Mutations in an antibody Fv modelled against a PRC-barrel domain protein

The target was a PRC-barrel domain-containing protein from an uncultured Solirubrobacteraceae bacterium.

Target sequence: MSDFFMFNETIGKRVEEKDDLEGYEVHARDGKVGTVMDVCDRPGESFIVVDTGRWLLSKKVVLPAGVLERVDHDADRIYVDRSRDEIKGAPAFDESFYRKPEYHEELKRHYTEA

Starting Fv, with the heavy (HC) and light (LC) chains each numbered sequentially: VH: DVQLQESGPSLVKPSQTLSLTCSVTGDFDPDDAWSWIRKFPGNRLEYMGYVQSDGSTNYNPSLKSRISITRDTSKNQYYLDLNSVTTEDTATYYCANDYLEYWGQGTLVTVSA VL: DIVLTQSPATLSVTPGNSVSLSCRASQSVLKILHWYQQKSHESPRLLIKYASVRHSGIPSRFSGSGSGTDFTLSINSVETEDFGMYFCQQSSDLIYTFGGGTKLEIK

Structure prediction before any mutation:
Amino acid sequence: MSDFFMFNETIGKRVEEKDDLEGYEVHARDGKVGTVMDVCDRPGESFIVVDTGRWLLSKKVVLPAGVLERVDHDADRIYVDRSRDEIKGAPAFDESFYRKPEYHEELKRHYTEA
Amino acid sequence: DVQLQESGPSLVKPSQTLSLTCSVTGDFDPDDAWSWIRKFPGNRLEYMGYVQSDGSTNYNPSLKSRISITRDTSKNQYYLDLNSVTTEDTATYYCANDYLEYWGQGTLVTVSA
Amino acid sequence: DIVLTQSPATLSVTPGNSVSLSCRASQSVLKILHWYQQKSHESPRLLIKYASVRHSGIPSRFSGSGSGTDFTLSINSVETEDFGMYFCQQSSDLIYTFGGGTKLEIK
């Protein structure tokens, strides 16, 4: 189990206040990333999948629970504490691999190595 | 809020170029991509393509090299050119934002001799 | 291209009854499937985004479900203002595609 794939207590409560965060806009520190298309909320396996639109050629990205900074239910927004460049440089999304532990460990290394 | 409005001729002769303008106003993200969609008689919708903020484009392969989508960021205008039209290009043309949440009112273009 | 097949092509209903509209994708679009309503002489109106999320201002009688290749739009207690065309649309690929539509008409 990885703490990086667990919502902290504050974020976890915000996530539990709604049945679904799909459709929320996702904002990095320096701009919009995309729109939430799926939420996995299991201890040690919590993450969101984001549709990036044209920004990353209609690619999807996985954002581990540990990068979520704030959830705003009034604006239907999620803020993450990373830049767009950091997200663009993350290990690429793959439809057959994105749930695999090996991929999650790659994401953890990417987002936790300063 | 975002408002989109299509403008251009309503009648075009076969073999000519169909040229339309989309004007965007309101509170929009300047990094958005902008799309053109058309609706044929008989209610079939076809996504034509889009232009991104950096000017890059992607087009429906069904339109091959006949289509060009361009932009003028200083005017917040986005342009559709469709070359060598035939009567099969008769449709209502819409512009929309990247997520197809905001659509223009649509403009009917008839291709007829 | 990802082909979206809608069924039925036409659905006749008495107001007050409930209906379900089907959309099938030729390959998985995960949850990146949206539903639109279009009435005569109007632009398409976004109803449901990401398979199940109602767009702002859409009445609660509209709901969506599905993932992967099979999707359903449900309308509980159809009202007279609901008659018109319904389209599904995917944005999982760079070139979006639409279903052929379902016409909802009064019985």
């Amino acid at each position: 189990m990885s703490d990086f794939f667990m919502f902290n207590e504050t974020i976890g409560k915000r996530v539990e206040e709604k049945d679904d965060l799909e459709g929320y806009e996702v904002h990095a520190r320096d701009g919009k990333v995309g729109t939430v298309m799926d939420v996995c909320d299991r201890p040690g396996e919590s993450f969101i999948v984001v549709d990036t639109g044209r920004w990353l050629l209609s690619k999807k990205v996985v954002l581990p629970a540990g990068v979520l900074e704030r959830v705003d239910h009034d604006a239907d927004r999620i803020y993450v504490d990373r830049s767009r460049d950091e997200i663009k440089g993350a290990p690429a999304f793959d439809e057959s691999f994105y749930r695999k532990p090996e991929y999650h460990e790659e994401l953890k290394r990417h987002y936790t190595e300063a | 809020d975002v408002q989109l409005q299509e403008s251009g001729p309503s009648l075009v002769k076969p073999s000519q170029t169909l040229s339309l303008t989309c004007s965007v106003t309101g509170d929009f993200d300047p990094d958005d991509a902008w799309s053109w969609i058309r609706k044929f008689p008989g209610n079939r919708l076809e996504y034509m393509g889009y232009v991104q903020s950096d000017g890059s484009t992607n087009y429906n392969p069904s339109l091959k090299s006949r289509i060009s989508i361009t932009r003028d960021t200083s005017k917040n205008q986005y342009y559709l050119d469709l070359n060598s039209v035939t009567t099969e290009d008769t449709a209502t043309y819409y512009c929309a934002n990247d997520y197809l949440e905001y659509w223009g009112q649509g403009t009917l273009v008839t291709v007829s001799a | 291209d990802i082909v979206l097949t809608q069924s039925p092509a036409t659905l006749s209903v008495t107001p007050g009854n409930s209906v379900s509209l089907s959309c099938r994708a030729s390959q998985s679009v995960l949850k990146i499937l949206h539903w639109y309503q279009q009435k005569s002489h109007e632009s398409p109106r976004l109803l449901i985004k990401y398979a199940s999320v109602r767009h702002s201002g859409i009445p609660s009688r509209f709901s969506g479900s599905g993932s992967g290749t099979d999707f359903t739009l449900s309308i509980n207690s159809v009202e007279t203002e609901d008659f018109g065309m319904y389209f599904c649309q995917q944005s999982s690929d760079l070139i979006y595609t639409f279903g052929g539509g379902t016409k909802l008409e009064i019985k």

None of these designs was made or assayed, so every structure and every effect on binding is a prediction.

Candidate 1. LC S92G, in CDR-L3, ranked lower than the starting design, which remained the baseline. Glycine removed a small hydroxyl side chain and allowed the backbone more freedom. Neither design could be placed reliably on the target, so the difference could not be traced to a contact.

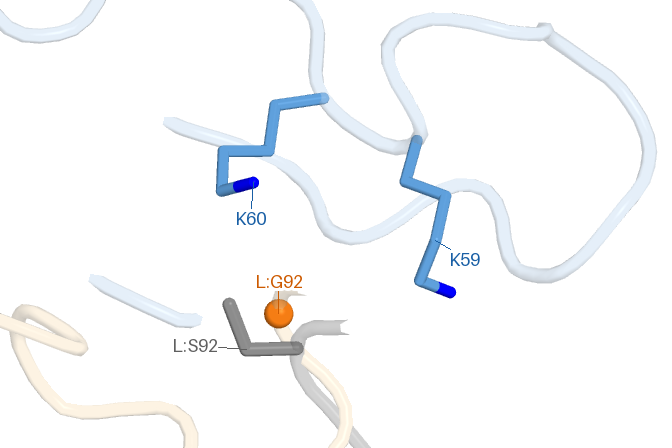
LC S92G is shown near target K59 and K60, with the old side chain in gray, the new one in orange and target residues in blue. Only one of the repeated predictions is pictured each time, with dashes for its possible hydrogen bonds; a bond that most other predictions lack is treated as absent in the text.

Candidate 2. LC S91K, at the adjacent position, was disfavored by the calculation and was not kept. It replaced a small, neutral residue with a long, positively charged one. The binding geometry was uncertain both before and after, leaving no structural explanation.

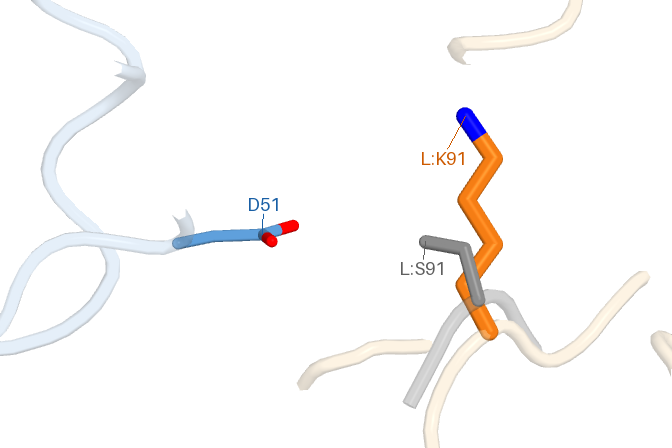
LC S91K is shown with target D51.

Candidate 3. LC Y96D, also in CDR-L3, outperformed the baseline in silico by a wide margin. Where the tyrosine design had lacked a dependable orientation, the aspartate formed a salt bridge with R54, in a target loop. Pairing a carboxylate with this arginine probably helped anchor the Fv. The candidate became the baseline.

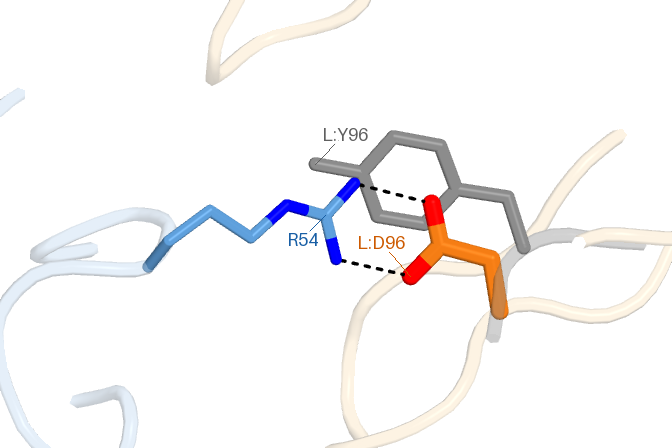
LC Y96D is shown with target R54.

Candidate 4. LC S92L was predicted to be very harmful and was dropped. In the new baseline, the serine hydrogen-bonded to target K60 through both its backbone and its side chain. With leucine, the complex no longer had a well-defined arrangement. Losing the hydroxyl, adding bulk, or both may have unsettled CDR-L3 in this background.

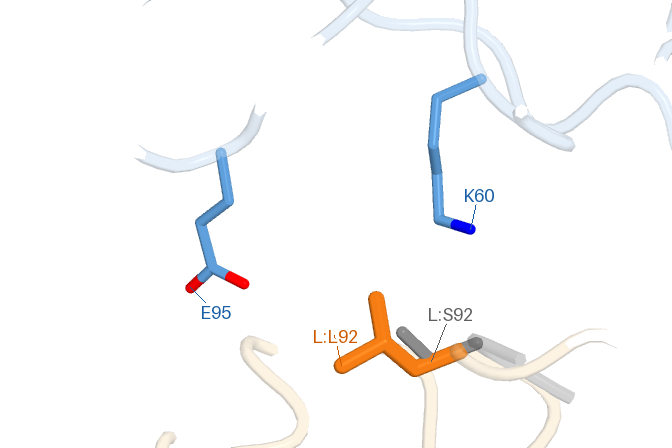
LC S92L is shown with target K60 and E95.

Candidate 5. LC S92Y also ranked far below the baseline, and serine stayed. Tyrosine kept the backbone hydrogen bond to target K60, lay against target K60 and E95, and hydrogen-bonded to E95. Target K59 also gained a hydrogen bond from the LC D93 backbone and a salt bridge with LC D96. The serine's side-chain bond to K60 was lost, but the contacts did not readily explain so large a decline.

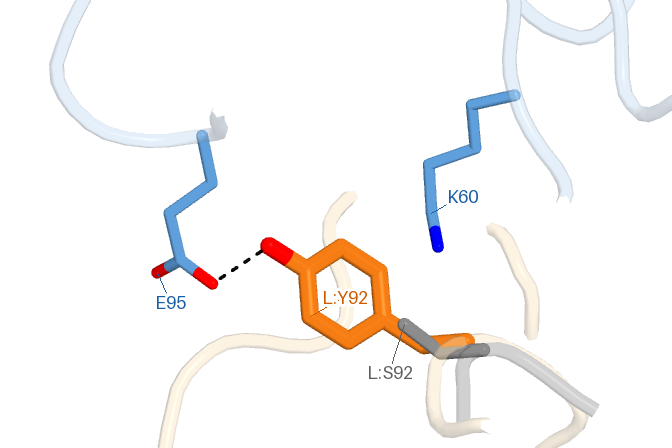
LC S92Y is shown with target K60 and E95.

Candidate 6. LC Y50S, in CDR-L2, was predicted to weaken binding greatly and was rejected. The tyrosine had covered the target strand residues T35, M37 and D51 and hydrogen-bonded to D51. Serine only grazed target E22 and T35, and LC L94 lost contact with target L57. Although LC D93 and D96 again picked up bonds to target K59, these apparently could not replace a broad ring with a well-placed hydroxyl.

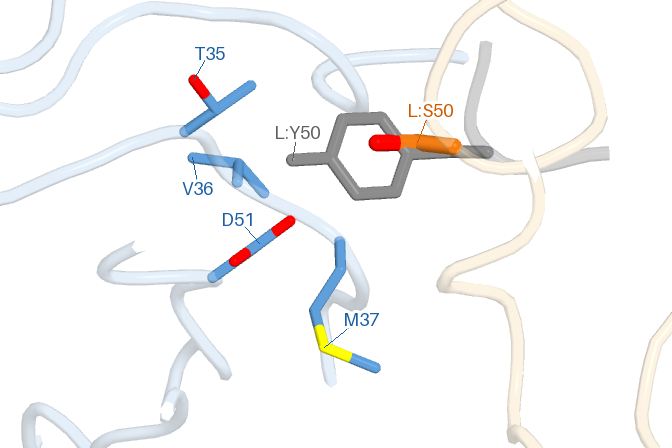
LC Y50S is shown with target T35, V36, M37 and D51.

Candidate 7. LC L30R, in CDR-L1, underperformed severely in silico, and the baseline stood. The leucine had nestled against target M37, K60 and E95, whereas the arginine design could not be positioned with confidence. Despite the nearby glutamate, a long cation was probably a poor match for a site that included a methionine and a lysine.

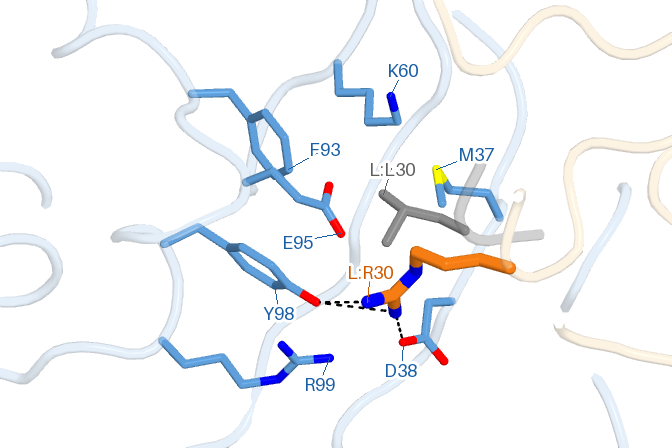
LC L30R is shown with target M37, K60, E95 and neighboring residues.

Candidate 8. LC S91G was favored by the calculation. Glycine preserved the serine's backbone hydrogen bond to target K59, which required no side chain. Elsewhere, HC Y99 came to rest against target D51, and the LC L94 backbone gained a hydrogen bond to target R54. A smaller, more flexible residue may have let the loops settle closer, consistent with the earlier poor showing of lysine here. The mutation joined LC Y96D in the baseline.

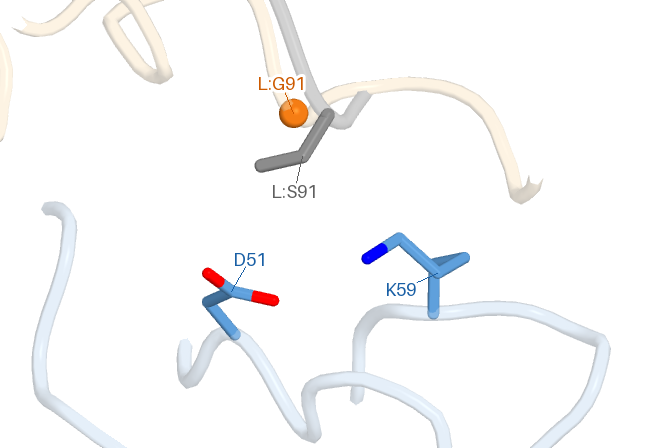
LC S91G is shown with target D51 and K59.

Candidate 9. HC A33D, in CDR-H1, ranked much lower and was discarded. Like alanine, aspartate touched target R54, but it formed no salt bridge. Meanwhile HC D98 lost contact with target G53, and HC Y99 lost both its contact with target D51 and its hydrogen bond to the target T52 backbone. An additional acid near an arginine already paired with carboxylates may have disturbed CDR-H3.

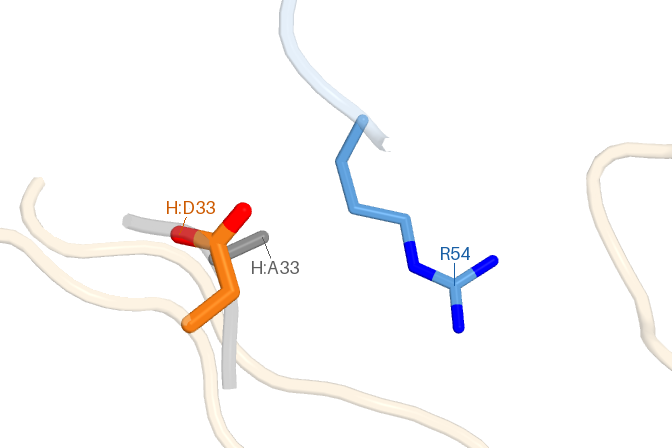
HC A33D is shown with target R54.

Candidate 10. HC D98H, in CDR-H3, was strongly disfavored and was not retained. The aspartate had fitted against target G53 and R54, formed a salt bridge with R54, and shared hydrogen bonds with it that involved the backbone of each residue. Histidine, bulkier and without the negative charge, left the binding mode unresolved. This suggested that the aspartate was central to holding the target loop.

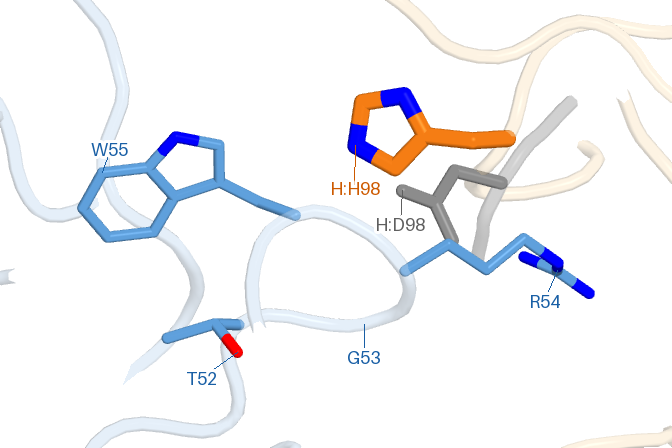
HC D98H is shown with target T52, G53, R54 and W55.

Candidate 11. LC L30S was predicted to be harmful, so leucine remained. In place of leucine's close fit to target M37, K60 and E95, serine made only glancing contact with M37 and K60. Target K60 also lost its contact with LC I32 and its hydrogen bonds with LC S92, although HC Y99 newly reached target K32. Together with the arginine result, this suggested that the site preferred a hydrophobic residue large enough to fill it.

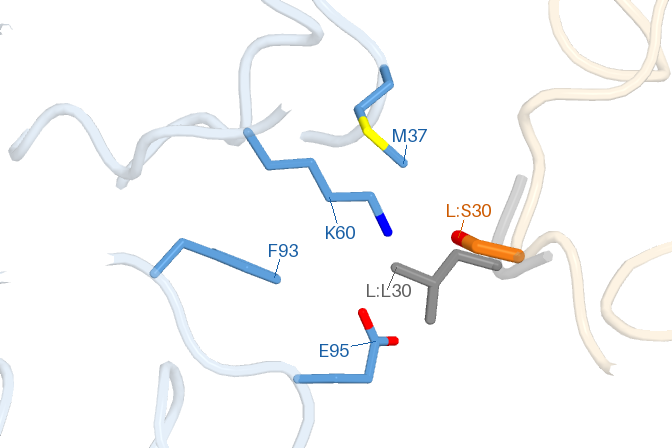
LC L30S is shown with target M37, K60, F93 and E95.

Candidate 12. HC D32Y, in CDR-H1, fell far below the baseline in the ranking and was set aside. The aspartate had no consistent contact with the target, and tyrosine merely brushed target K32. However, HC D98 lost its contact with target G53, its hydrogen bond to the target R54 backbone and its salt bridge with R54. HC D32 may therefore have supported the interface indirectly, or the ring may have displaced its neighbors.

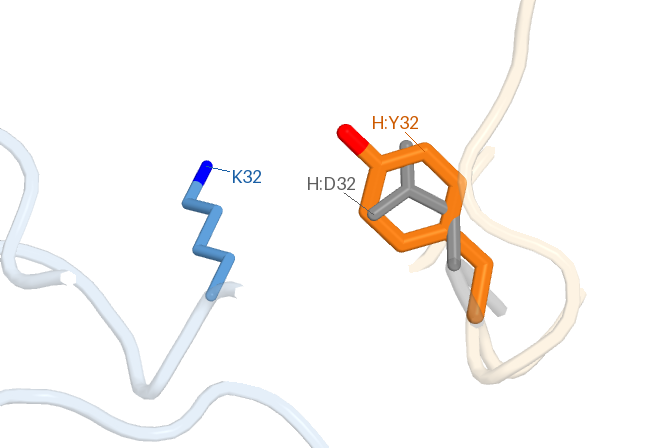
HC D32Y is shown with target K32.

Candidate 13. LC I32S, in CDR-L1, was predicted to strengthen binding. Isoleucine had pressed against target M37, D51 and K60, while serine only skimmed M37 and K60, and LC D96 gained a salt bridge with target K59. Removing a branched hydrocarbon from beside charged residues may have relieved crowding or eased their solvation. The new salt bridge was an incomplete explanation, since it had also appeared in candidates 5 and 6. LC I32S was added to the baseline.

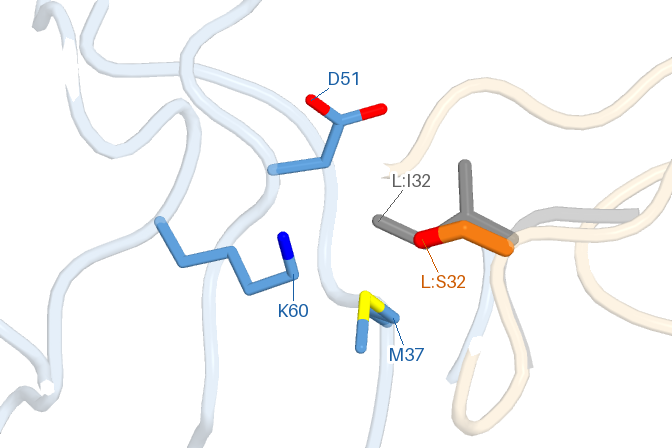
LC I32S is shown with target M37, D51 and K60.

Candidate 14. LC S92L, repeated on this baseline, was predicted to be essentially harmless, but offered no gain and was not adopted. Leucine gave up the serine's hydrogen bonds to target K60 and lightly touched target S58, K59 and K60. The LC G91 backbone now bonded to K60 and LC K31 met target M37, while LC S28 lost its hydrogen bond to target E95 and LC L30 lost contact with K60. The contrast with candidate 4 suggested that LC S91G, LC I32S or the pair had made this position more tolerant.

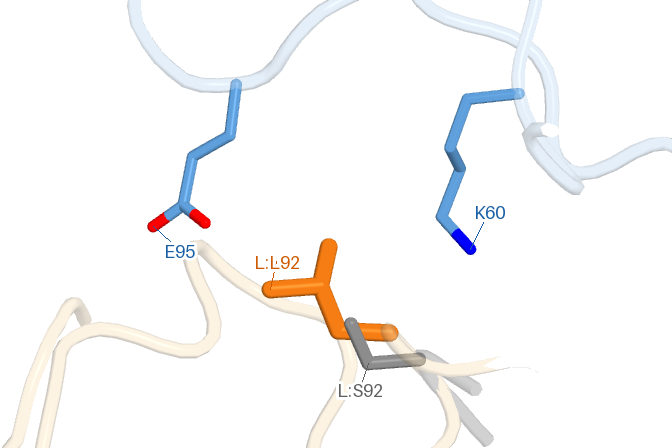
LC S92L is shown in this background with target K60 and E95.

Candidate 15. HC Y99R, in CDR-H3, underperformed in silico, and tyrosine was retained. The tyrosine had lain along target D51, T52 and G53, hydrogen-bonding to their backbone. Arginine traded these interactions for a salt bridge with target D51 and brought its positive charge close to target K32. Repulsion and the lost fit to the backbone probably outweighed the new ion pair.

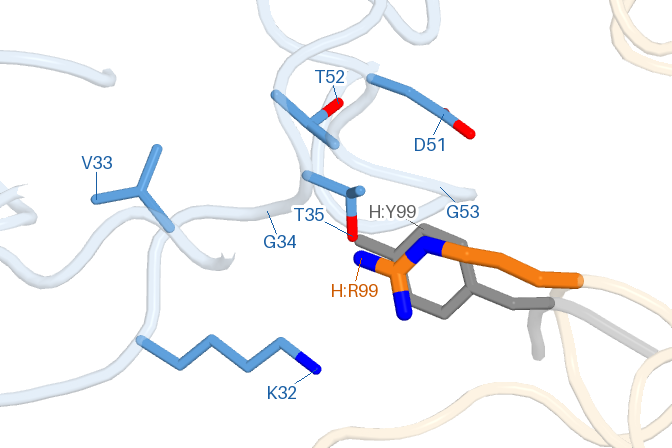
HC Y99R is shown with target K32, D51, T52, G53 and neighboring residues.

Candidate 16. HC W34M, in CDR-H1, left the ranking about unchanged, and the baseline kept its tryptophan. Neither side chain engaged the target consistently. Exchanging one hydrophobic residue for another at this position appeared to matter little to the modelled interface.

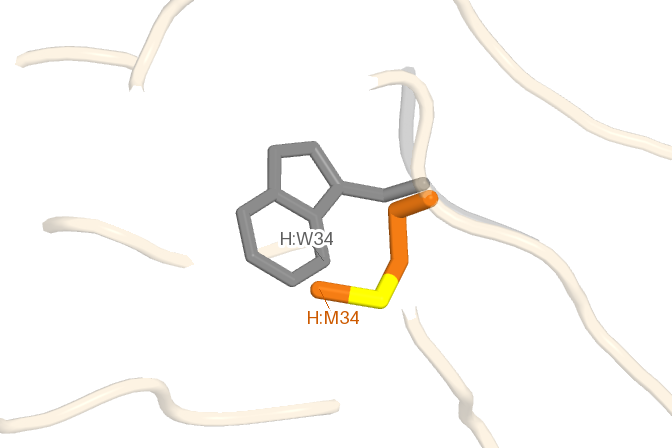
HC W34M is shown with no target residue close enough to be drawn.

Candidate 17. LC Y50R was predicted to weaken binding substantially and was not carried forward. Arginine formed a salt bridge with target E22 but abandoned the tyrosine's contacts with target T35, M37 and D51. HC S35 gained a hydrogen bond to target R54, but HC Q52 lost its close fit to R54, LC L94 lost its backbone bond to it, and LC K31 lost its fit to target D38. As with serine, the likely cost was removing the ring and its hydroxyl from the target's strands.

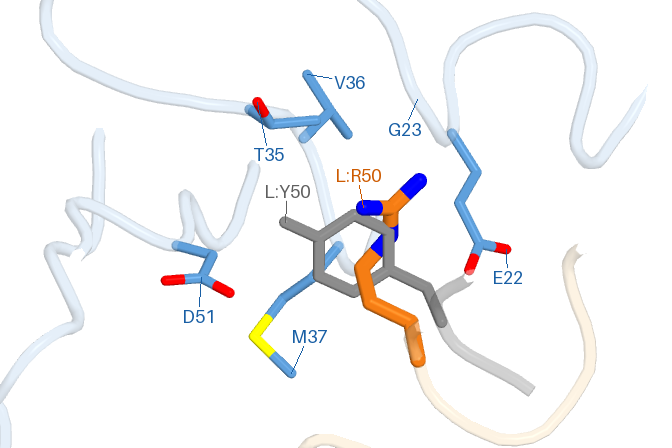
LC Y50R is shown with target E22, T35, M37, D51 and neighboring residues.

Candidate 18. HC D98S was heavily disfavored by the calculation, leaving the baseline as it was. Serine still lay against target G53 and R54 but made neither the salt bridge nor the hydrogen bonds. HC Q52 exchanged its close fit to target R54 for a hydrogen bond to the target W55 backbone, and LC S28 and L30 lost their respective contacts with target E95 and K60. Since both a smaller and a larger replacement fared badly, the carboxylate itself was probably what mattered.

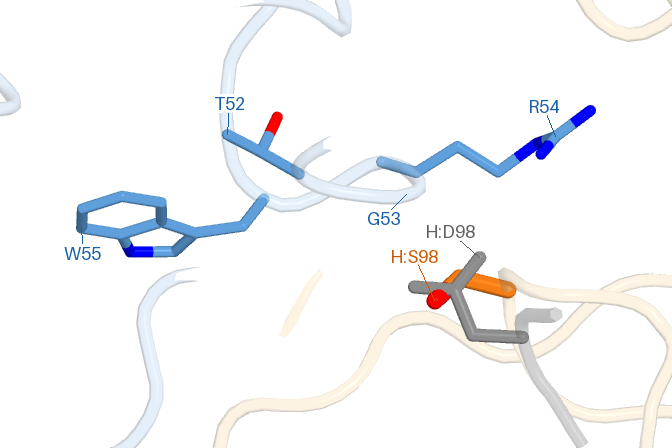
HC D98S is shown with target T52, G53, R54 and W55.

The best design overall was candidate 13, which combined LC Y96D, S91G and I32S with an unchanged HC. It ranked far above the starting design and had a confidently predicted interface.

Final Fv: VH: DVQLQESGPSLVKPSQTLSLTCSVTGDFDPDDAWSWIRKFPGNRLEYMGYVQSDGSTNYNPSLKSRISITRDTSKNQYYLDLNSVTTEDTATYYCANDYLEYWGQGTLVTVSA VL: DIVLTQSPATLSVTPGNSVSLSCRASQSVLKSLHWYQQKSHESPRLLIKYASVRHSGIPSRFSGSGSGTDFTLSINSVETEDFGMYFCQQGSDLIDTFGGGTKLEIK

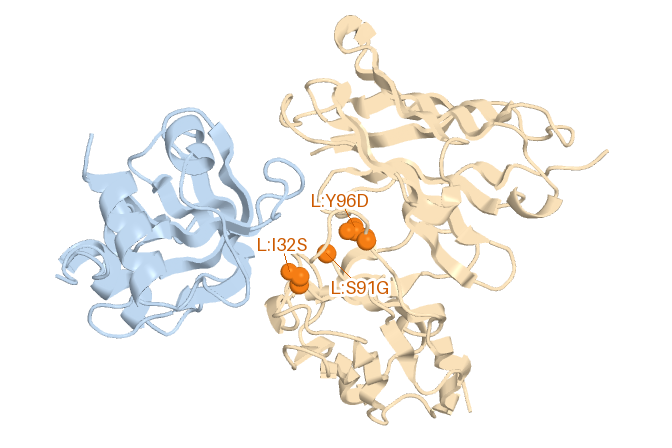
The whole final complex is shown with the target in pale blue, the binder in pale orange and the side chains that differ from the start as orange spheres.

The predictions favored a binder organized around target R54, with aspartates at HC 98 and LC 96 to pair with it. LC D96 also reached target K59, while HC Y47, Y50 and Q52, which were not varied, surrounded the arginine. Tyrosine was preferred at HC 99, along the backbone of target D51 to G53, and at LC 50, over target T35, M37 and D51. A hydrophobic leucine suited LC 30, against target M37, K60 and E95. Small residues were favored nearby: glycine at LC 91 and serine at LC 32. Serine at LC 92 bonded to target K60 and was never bettered, although leucine was tolerated in the final background.

The calculations argued against replacing the interface tyrosines or LC L30 with arginine, even where a salt bridge resulted, and against shrinking LC Y50 or L30 to serine. They also disfavored removing the HC D98 carboxylate, adding an acid at HC 33 or placing a tyrosine at HC 32, each of which disrupted the modelled hold on the target's R54 loop.